# Side-chain swaps in a minibinder against Ribonuclease VapC

The target is bacterial Ribonuclease VapC.

Target sequence: MAVAAFFDTSVLLAGLVDFGPQSAPAQSLMHAIAERQITGAATAWHCCLEFFSVSTRLPPEYRLSPADACRLLESEVFARLSVHDLPAADRLAMLRAAAQDKTAGGRIYDAHIADIARAAGAAVVVTDNRRHFISALRHGIRVETPAEYVLSVKTRRG

Starting binder: MTLEKLEEIAKSMKEFAIELIKEDVDFEGFNLDVDYDKLSSASLSAIQFLDGALAHMVKEFEEENQ

Predicted complex (target, then binder):
Amino acid sequence: MAVAAFFDTSVLLAGLVDFGPQSAPAQSLMHAIAERQITGAATAWHCCLEFFSVSTRLPPEYRLSPADACRLLESEVFARLSVHDLPAADRLAMLRAAAQDKTAGGRIYDAHIADIARAAGAAVVVTDNRRHFISALRHGIRVETPAEYVLSVKTRRG
Amino acid sequence: MTLEKLEEIAKSMKEFAIELIKEDVDFEGFNLDVDYDKLSSASLSAIQFLDGALAHMVKEFEEENQ
């Protein structure tokens, strides 16, 4: 099945946790997926782990219990998106490419996610952090924000 | 919402941001002027979404209390 849009962790965070007005574009994407107006949406298994880690440590006003984080991932991600991992054969090559790019610290997780998107054949990576996914552009994958992707879907439908 | 509550929320958001920064960068990167390019997208976005939420709460507080 073709992967049309590959969501990074920022989209999961804003789409599943209400940070106020900034969540609106990501929430619109999640609603469109639930209503089957968007098909071929995907994310990485690693993004699910990052979501769980971050969401369970948010300040009390936003914090999810582990049970709630799991429930949201089940109902909103595993039930509605395809969830991908990096094939074992690609793992060392990903690390070598990251080393060549002088990737350090937390940026290694973004490189991992971008390479999962490449392996899945994604047409676009949707993220709030375009600069963190420049490596996807090298693979011919577009990089768009949630607001940009929502607009492109609405324009295509017309 | 009271000013005291708003200050508590701001403090908890700062403490959360410090914890995420510590996980993503080496020890020399403790200050909040740290090179955000070394944070994962997940950590950066969480911090930015909370910053935006706080700005919104401040705006609503000011409008309610003129």

Nothing here is measured: every structure and every effect on binding is a computed prediction.

## Candidate 1

Problem: Is F49L, in the binder's second helix, predicted to strengthen or weaken the complex?

Solution: Neither, so the starting binder remains the template, the best design so far. Leucine keeps contact with target A14, F19 and Q22 and gains L13, but loses S10, D128 and the backbone hydrogen bond to Q22. Binder K38 also loses its bond to target G106. The aromatic ring appears dispensable.

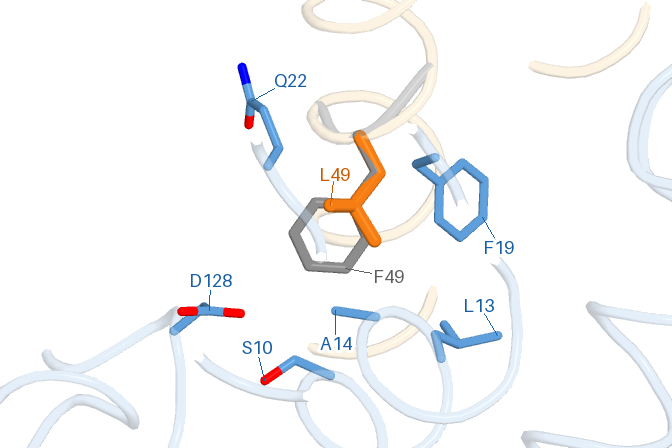
F49L, with the old side chain gray, the new one orange, and target S10, L13, A14, F19, Q22 and D128 blue. Throughout, dashed lines are the polar contacts of just the one model drawn; the text goes by what most predictions agree on, which may be fewer bonds.

## Candidate 2

Problem: Does F16S+A42N improve predicted affinity?

Solution: No, it drops. In the template, binder F16 lies against target R57, L58 and P59, and binder A42 against T9 and E50. The candidate cannot be placed reliably. Lost hydrophobic surface or crowding at position 42 could be responsible.

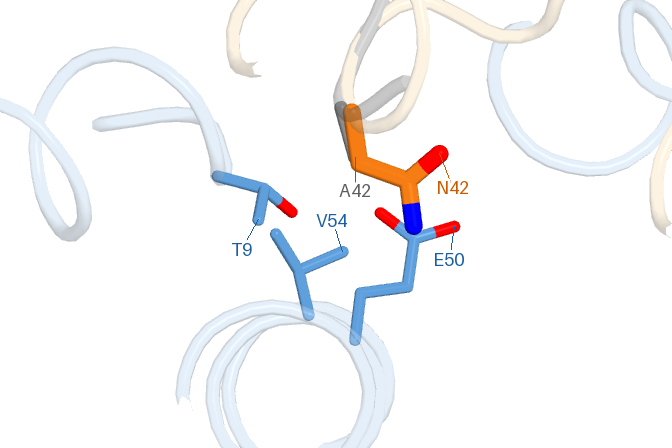
A42N beside target T9, E50 and V54.

## Candidate 3

Problem: Is the computed effect of K38V on affinity positive, negative or null?

Solution: Negative. K38, in the binder's loop, bonds backbone to backbone with target G106, and valine leaves the binding arrangement uncertain. Its branching close to the main chain may disfavor the loop shape this bond needs.

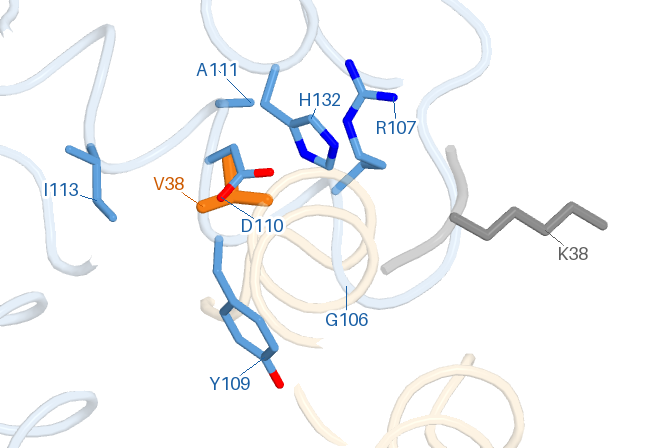
K38V overlaid on the template's pose, near target G106, R107 and H132.

## Candidate 4

Problem: Does D37W+K38Y improve the modelled fit at the interface?

Solution: No, predicted binding worsens. The original loop residues make backbone hydrogen bonds to target R107 and G106, while the candidate has no dependable placement. Adjacent aromatics may distort the loop, though neither swap is tested alone.

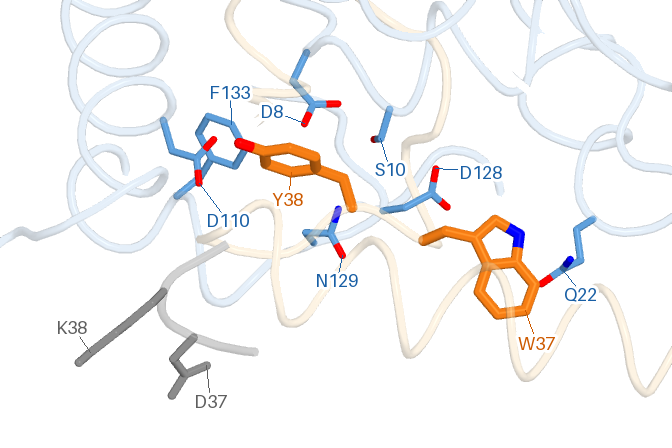
D37W+K38Y overlaid on the template's pose, with target D8, D110 and N129.

## Candidate 5

Problem: Up, down or flat: where does F49V send predicted binding?

Solution: Flat. Valine reaches only target F19 and Q22, and binder K38 again loses its bond to target G106. The wider reach of phenylalanine seems to add little.

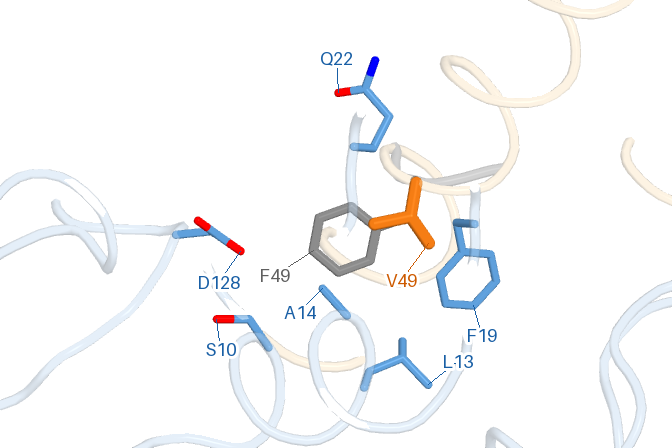
F49V among target A14, F19 and Q22.

## Candidate 6

Problem: Is G52S expected to strengthen or weaken the complex?

Solution: Neither. This second-helix glycine only grazes target Q22, whereas serine rests against it and forms a hydrogen bond. Binder F49 meanwhile loses its hold on Q22, so gain and loss may cancel.

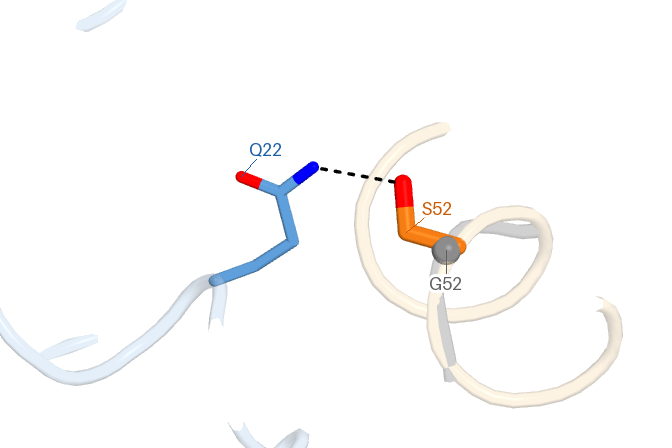
G52S beside target Q22.

## Candidate 7

Problem: Can you tell whether K38W+L39Q improves predicted affinity?

Solution: It holds steady. Tryptophan keeps the backbone bond to target G106 and leans on A104, so binder position 38 can accept bulk. Glutamine loses the backbone bond that L39 makes to target H132, possibly offsetting any benefit.

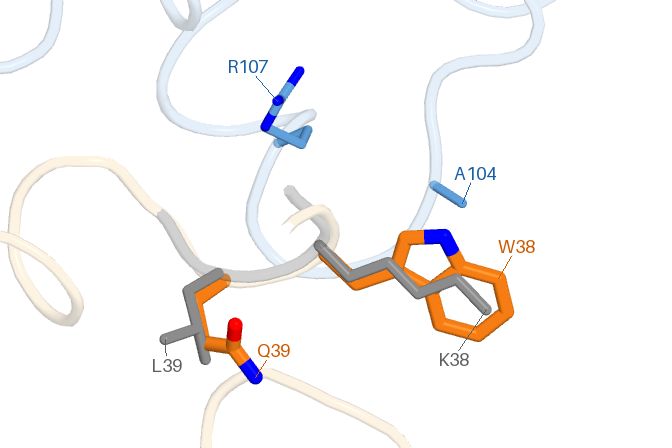
K38W+L39Q with target A104 and R107.

## Candidate 8

Problem: Is the predicted effect of S40K positive, negative or null?

Solution: Negative. Binder S40 sits against target G106 just before the second helix. With lysine, no trustworthy arrangement emerges. A long, positive side chain probably fits poorly here, near target R107.

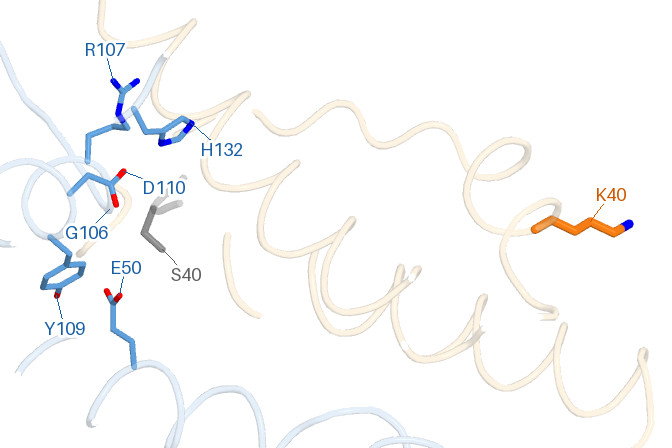
S40K overlaid on the template's pose, near target G106, R107 and Y109.

## Candidate 9

Problem: Does S12L+S40V improve modelled complementarity?

Solution: No, predicted binding worsens. Binder S12, in the first helix, skims target P59, P60 and E61, while binder S40 meets G106. The new contacts are uncertain. Together with S40K, this suggests that position 40 prefers serine, although S12L may contribute.

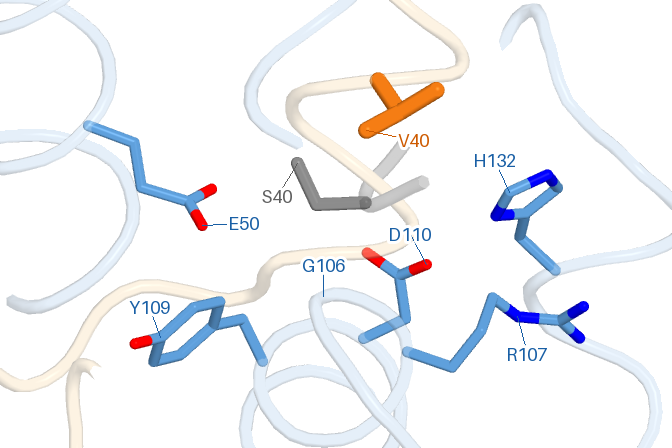
S40V overlaid on the template's pose, near target E50, G106 and Y109.

## Candidate 10

Problem: Up, down or flat: how does D24E affect predicted binding?

Solution: Up, by a large margin, and this candidate becomes the template. At this first-helix position, both residues rest on target G106, but glutamate lacks aspartate's backbone bond to it. The contacts do not explain the gain. Perhaps the longer acid helps because it generally suits helices better.

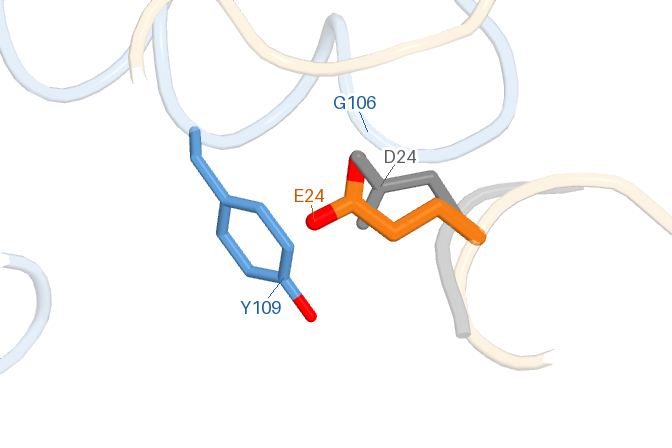
D24E beside target G106 and Y109.

## Candidate 11

Problem: Does M13N strengthen or weaken the modelled complex?

Solution: It strengthens it, and the swap joins D24E in the template. Methionine, in the first helix, presses against target P59 and Y62, whereas the smaller, polar asparagine only brushes P59. Reduced contact is no obvious explanation, though less bulk might let the helix settle better.

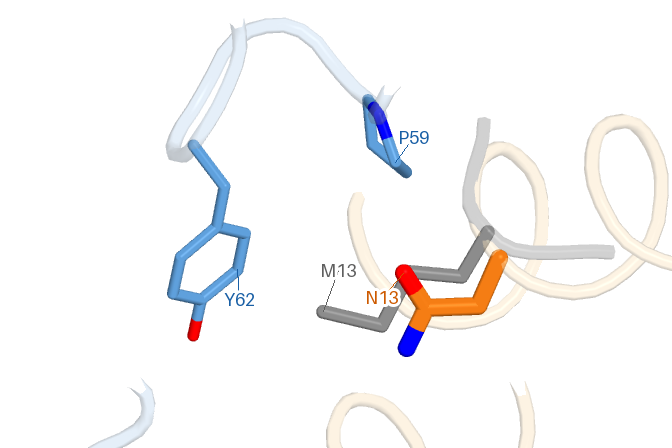
M13N beside target P59 and Y62.

## Candidate 12

Problem: Would you expect N31G to improve affinity?

Solution: No, predicted affinity drops sharply. Binder N31 has no lasting contact with the target, yet the glycine candidate cannot be positioned with confidence. Added flexibility at this point may unsettle the loop.

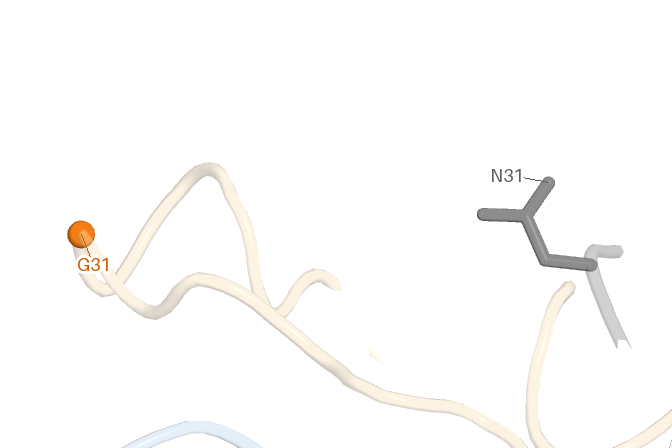
N31G overlaid on the template's pose, with no target residue close enough to draw.

## Candidate 13

Problem: Is the computed effect of D37K positive, negative or null?

Solution: Null, so the template stands. Binder D37 now forms a salt bridge with target R131. Lysine loses this but keeps the backbone bond to target R107, suggesting that the negative charge is not essential.

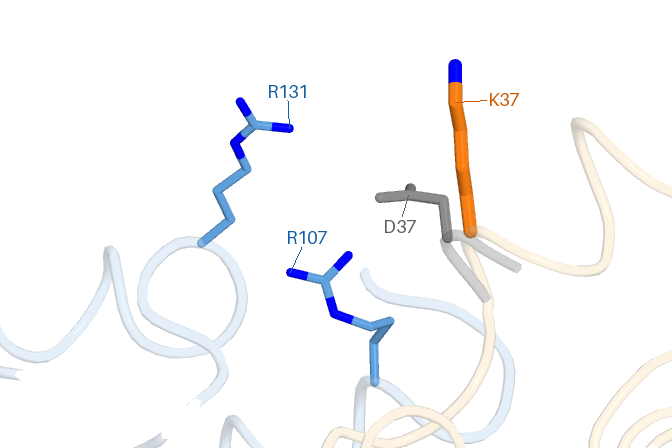
D37K with target R107 and R131.

## Candidate 14

Problem: Does D37E+F49L improve the modelled fit?

Solution: No, predicted binding is far worse. In the template, binder D37 engages target R107 and R131, and binder F49 covers the patch around A14 and F19. The candidate's placement is unresolved. F49L is neutral in Candidate 1, which casts suspicion on D37E, but the template has since changed and the swaps may interact.

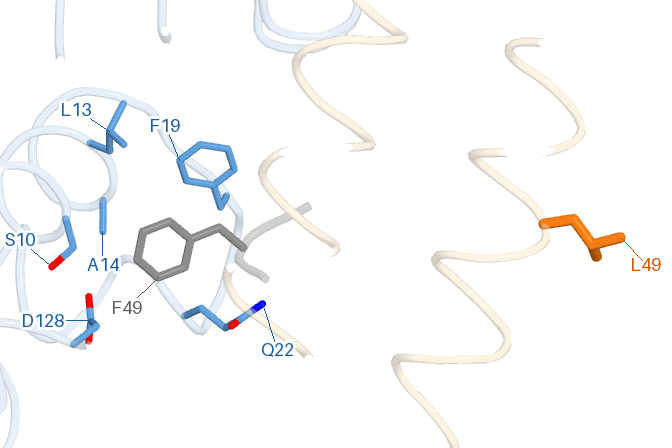
F49L overlaid on the template's pose, near target L13, A14, F19 and Q22.

## Candidate 15

Problem: Up, down or flat: what does D26P do to predicted binding?

Solution: Up, and the template takes on the swap. Binder D26 makes no persistent target contact, while proline lightly meets target A104 and G105. Its ring restricts the backbone and may hold the loop in a suitable shape.

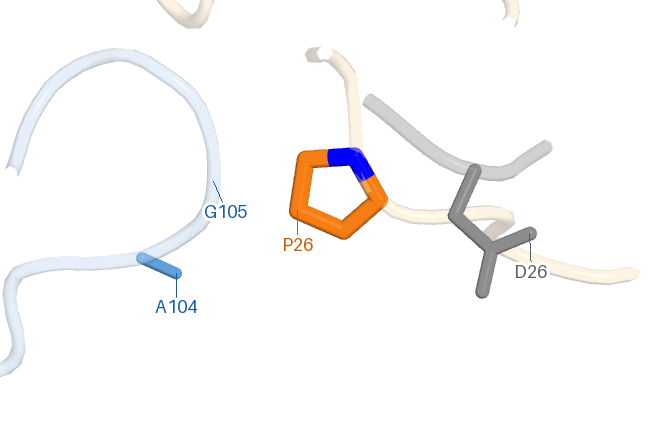
D26P near target A104 and G105, with the earlier binder overlaid on the candidate's pose.

## Candidate 16

Problem: Is L32G+Q48E predicted to strengthen or weaken the complex?

Solution: To strengthen it, and both swaps are kept. Binder loop position 32 has no stable target contact before or after, and second-helix position 48 still only grazes target Q22 and N129. Elsewhere, binder K38 gains a backbone bond to target R107. The loop may have shifted, but neither swap can be credited alone.

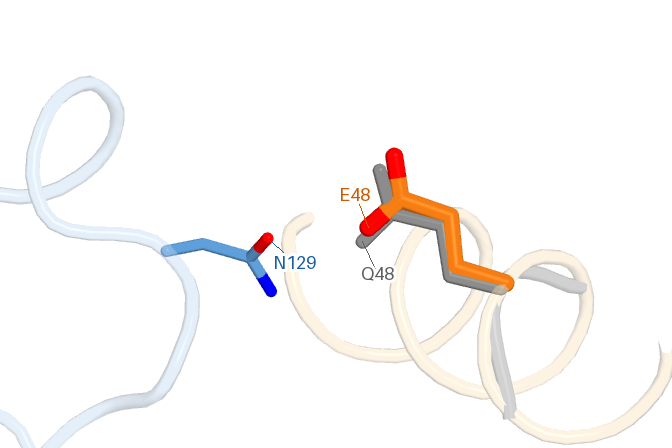
Q48E beside target N129.

## What this target wants from a binder

The best design is Candidate 16, carrying M13N+D24E+D26P+L32G+Q48E. It is predicted to bind far better than the start, with a confidently modelled interface.

Final sequence: MTLEKLEEIAKSNKEFAIELIKEEVPFEGFNGDVDYDKLSSASLSAIEFLDGALAHMVKEFEEENQ

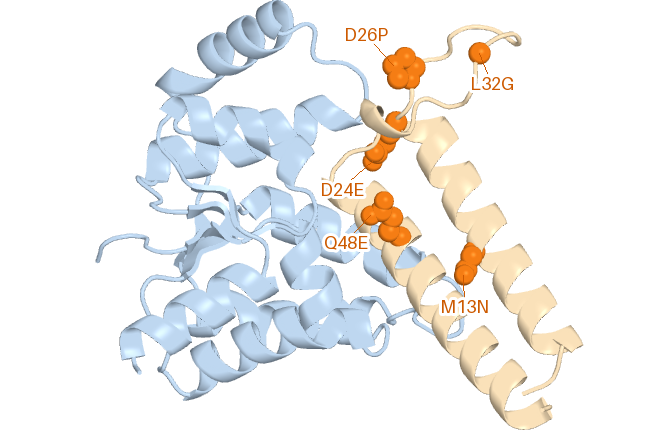
The final complex, with the target pale blue, the binder pale orange and side chains that differ from the start as orange spheres.

The predictions favor a binder whose loop backbone, at positions 37 to 39, hydrogen-bonds to target G106, R107 and H132. Small residues follow: binder S40 lies against target G106 and Y109, binder S41 bonds to target D8 and N129, and binder A42 fits against target T9 and E50.

The helices supply hydrophobic and charged contacts. Binder F16 covers target R57 to P59, and binder L50 meets target F19, P59 and Y62. Position 49 accepts phenylalanine, leucine or valine in the starting design. Binder K5 and E23 form salt bridges with target E61 and R57, although these, like S41 and L50, are never varied.

Within the binder, the predictions favor glutamate at 24 most strongly, along with asparagine at 13, proline at 26, and G32 paired with E48. They disfavor glycine at 31, valine at 38 and lysine at 40, as well as the pairs F16S+A42N, D37W+K38Y, S12L+S40V and especially D37E+F49L.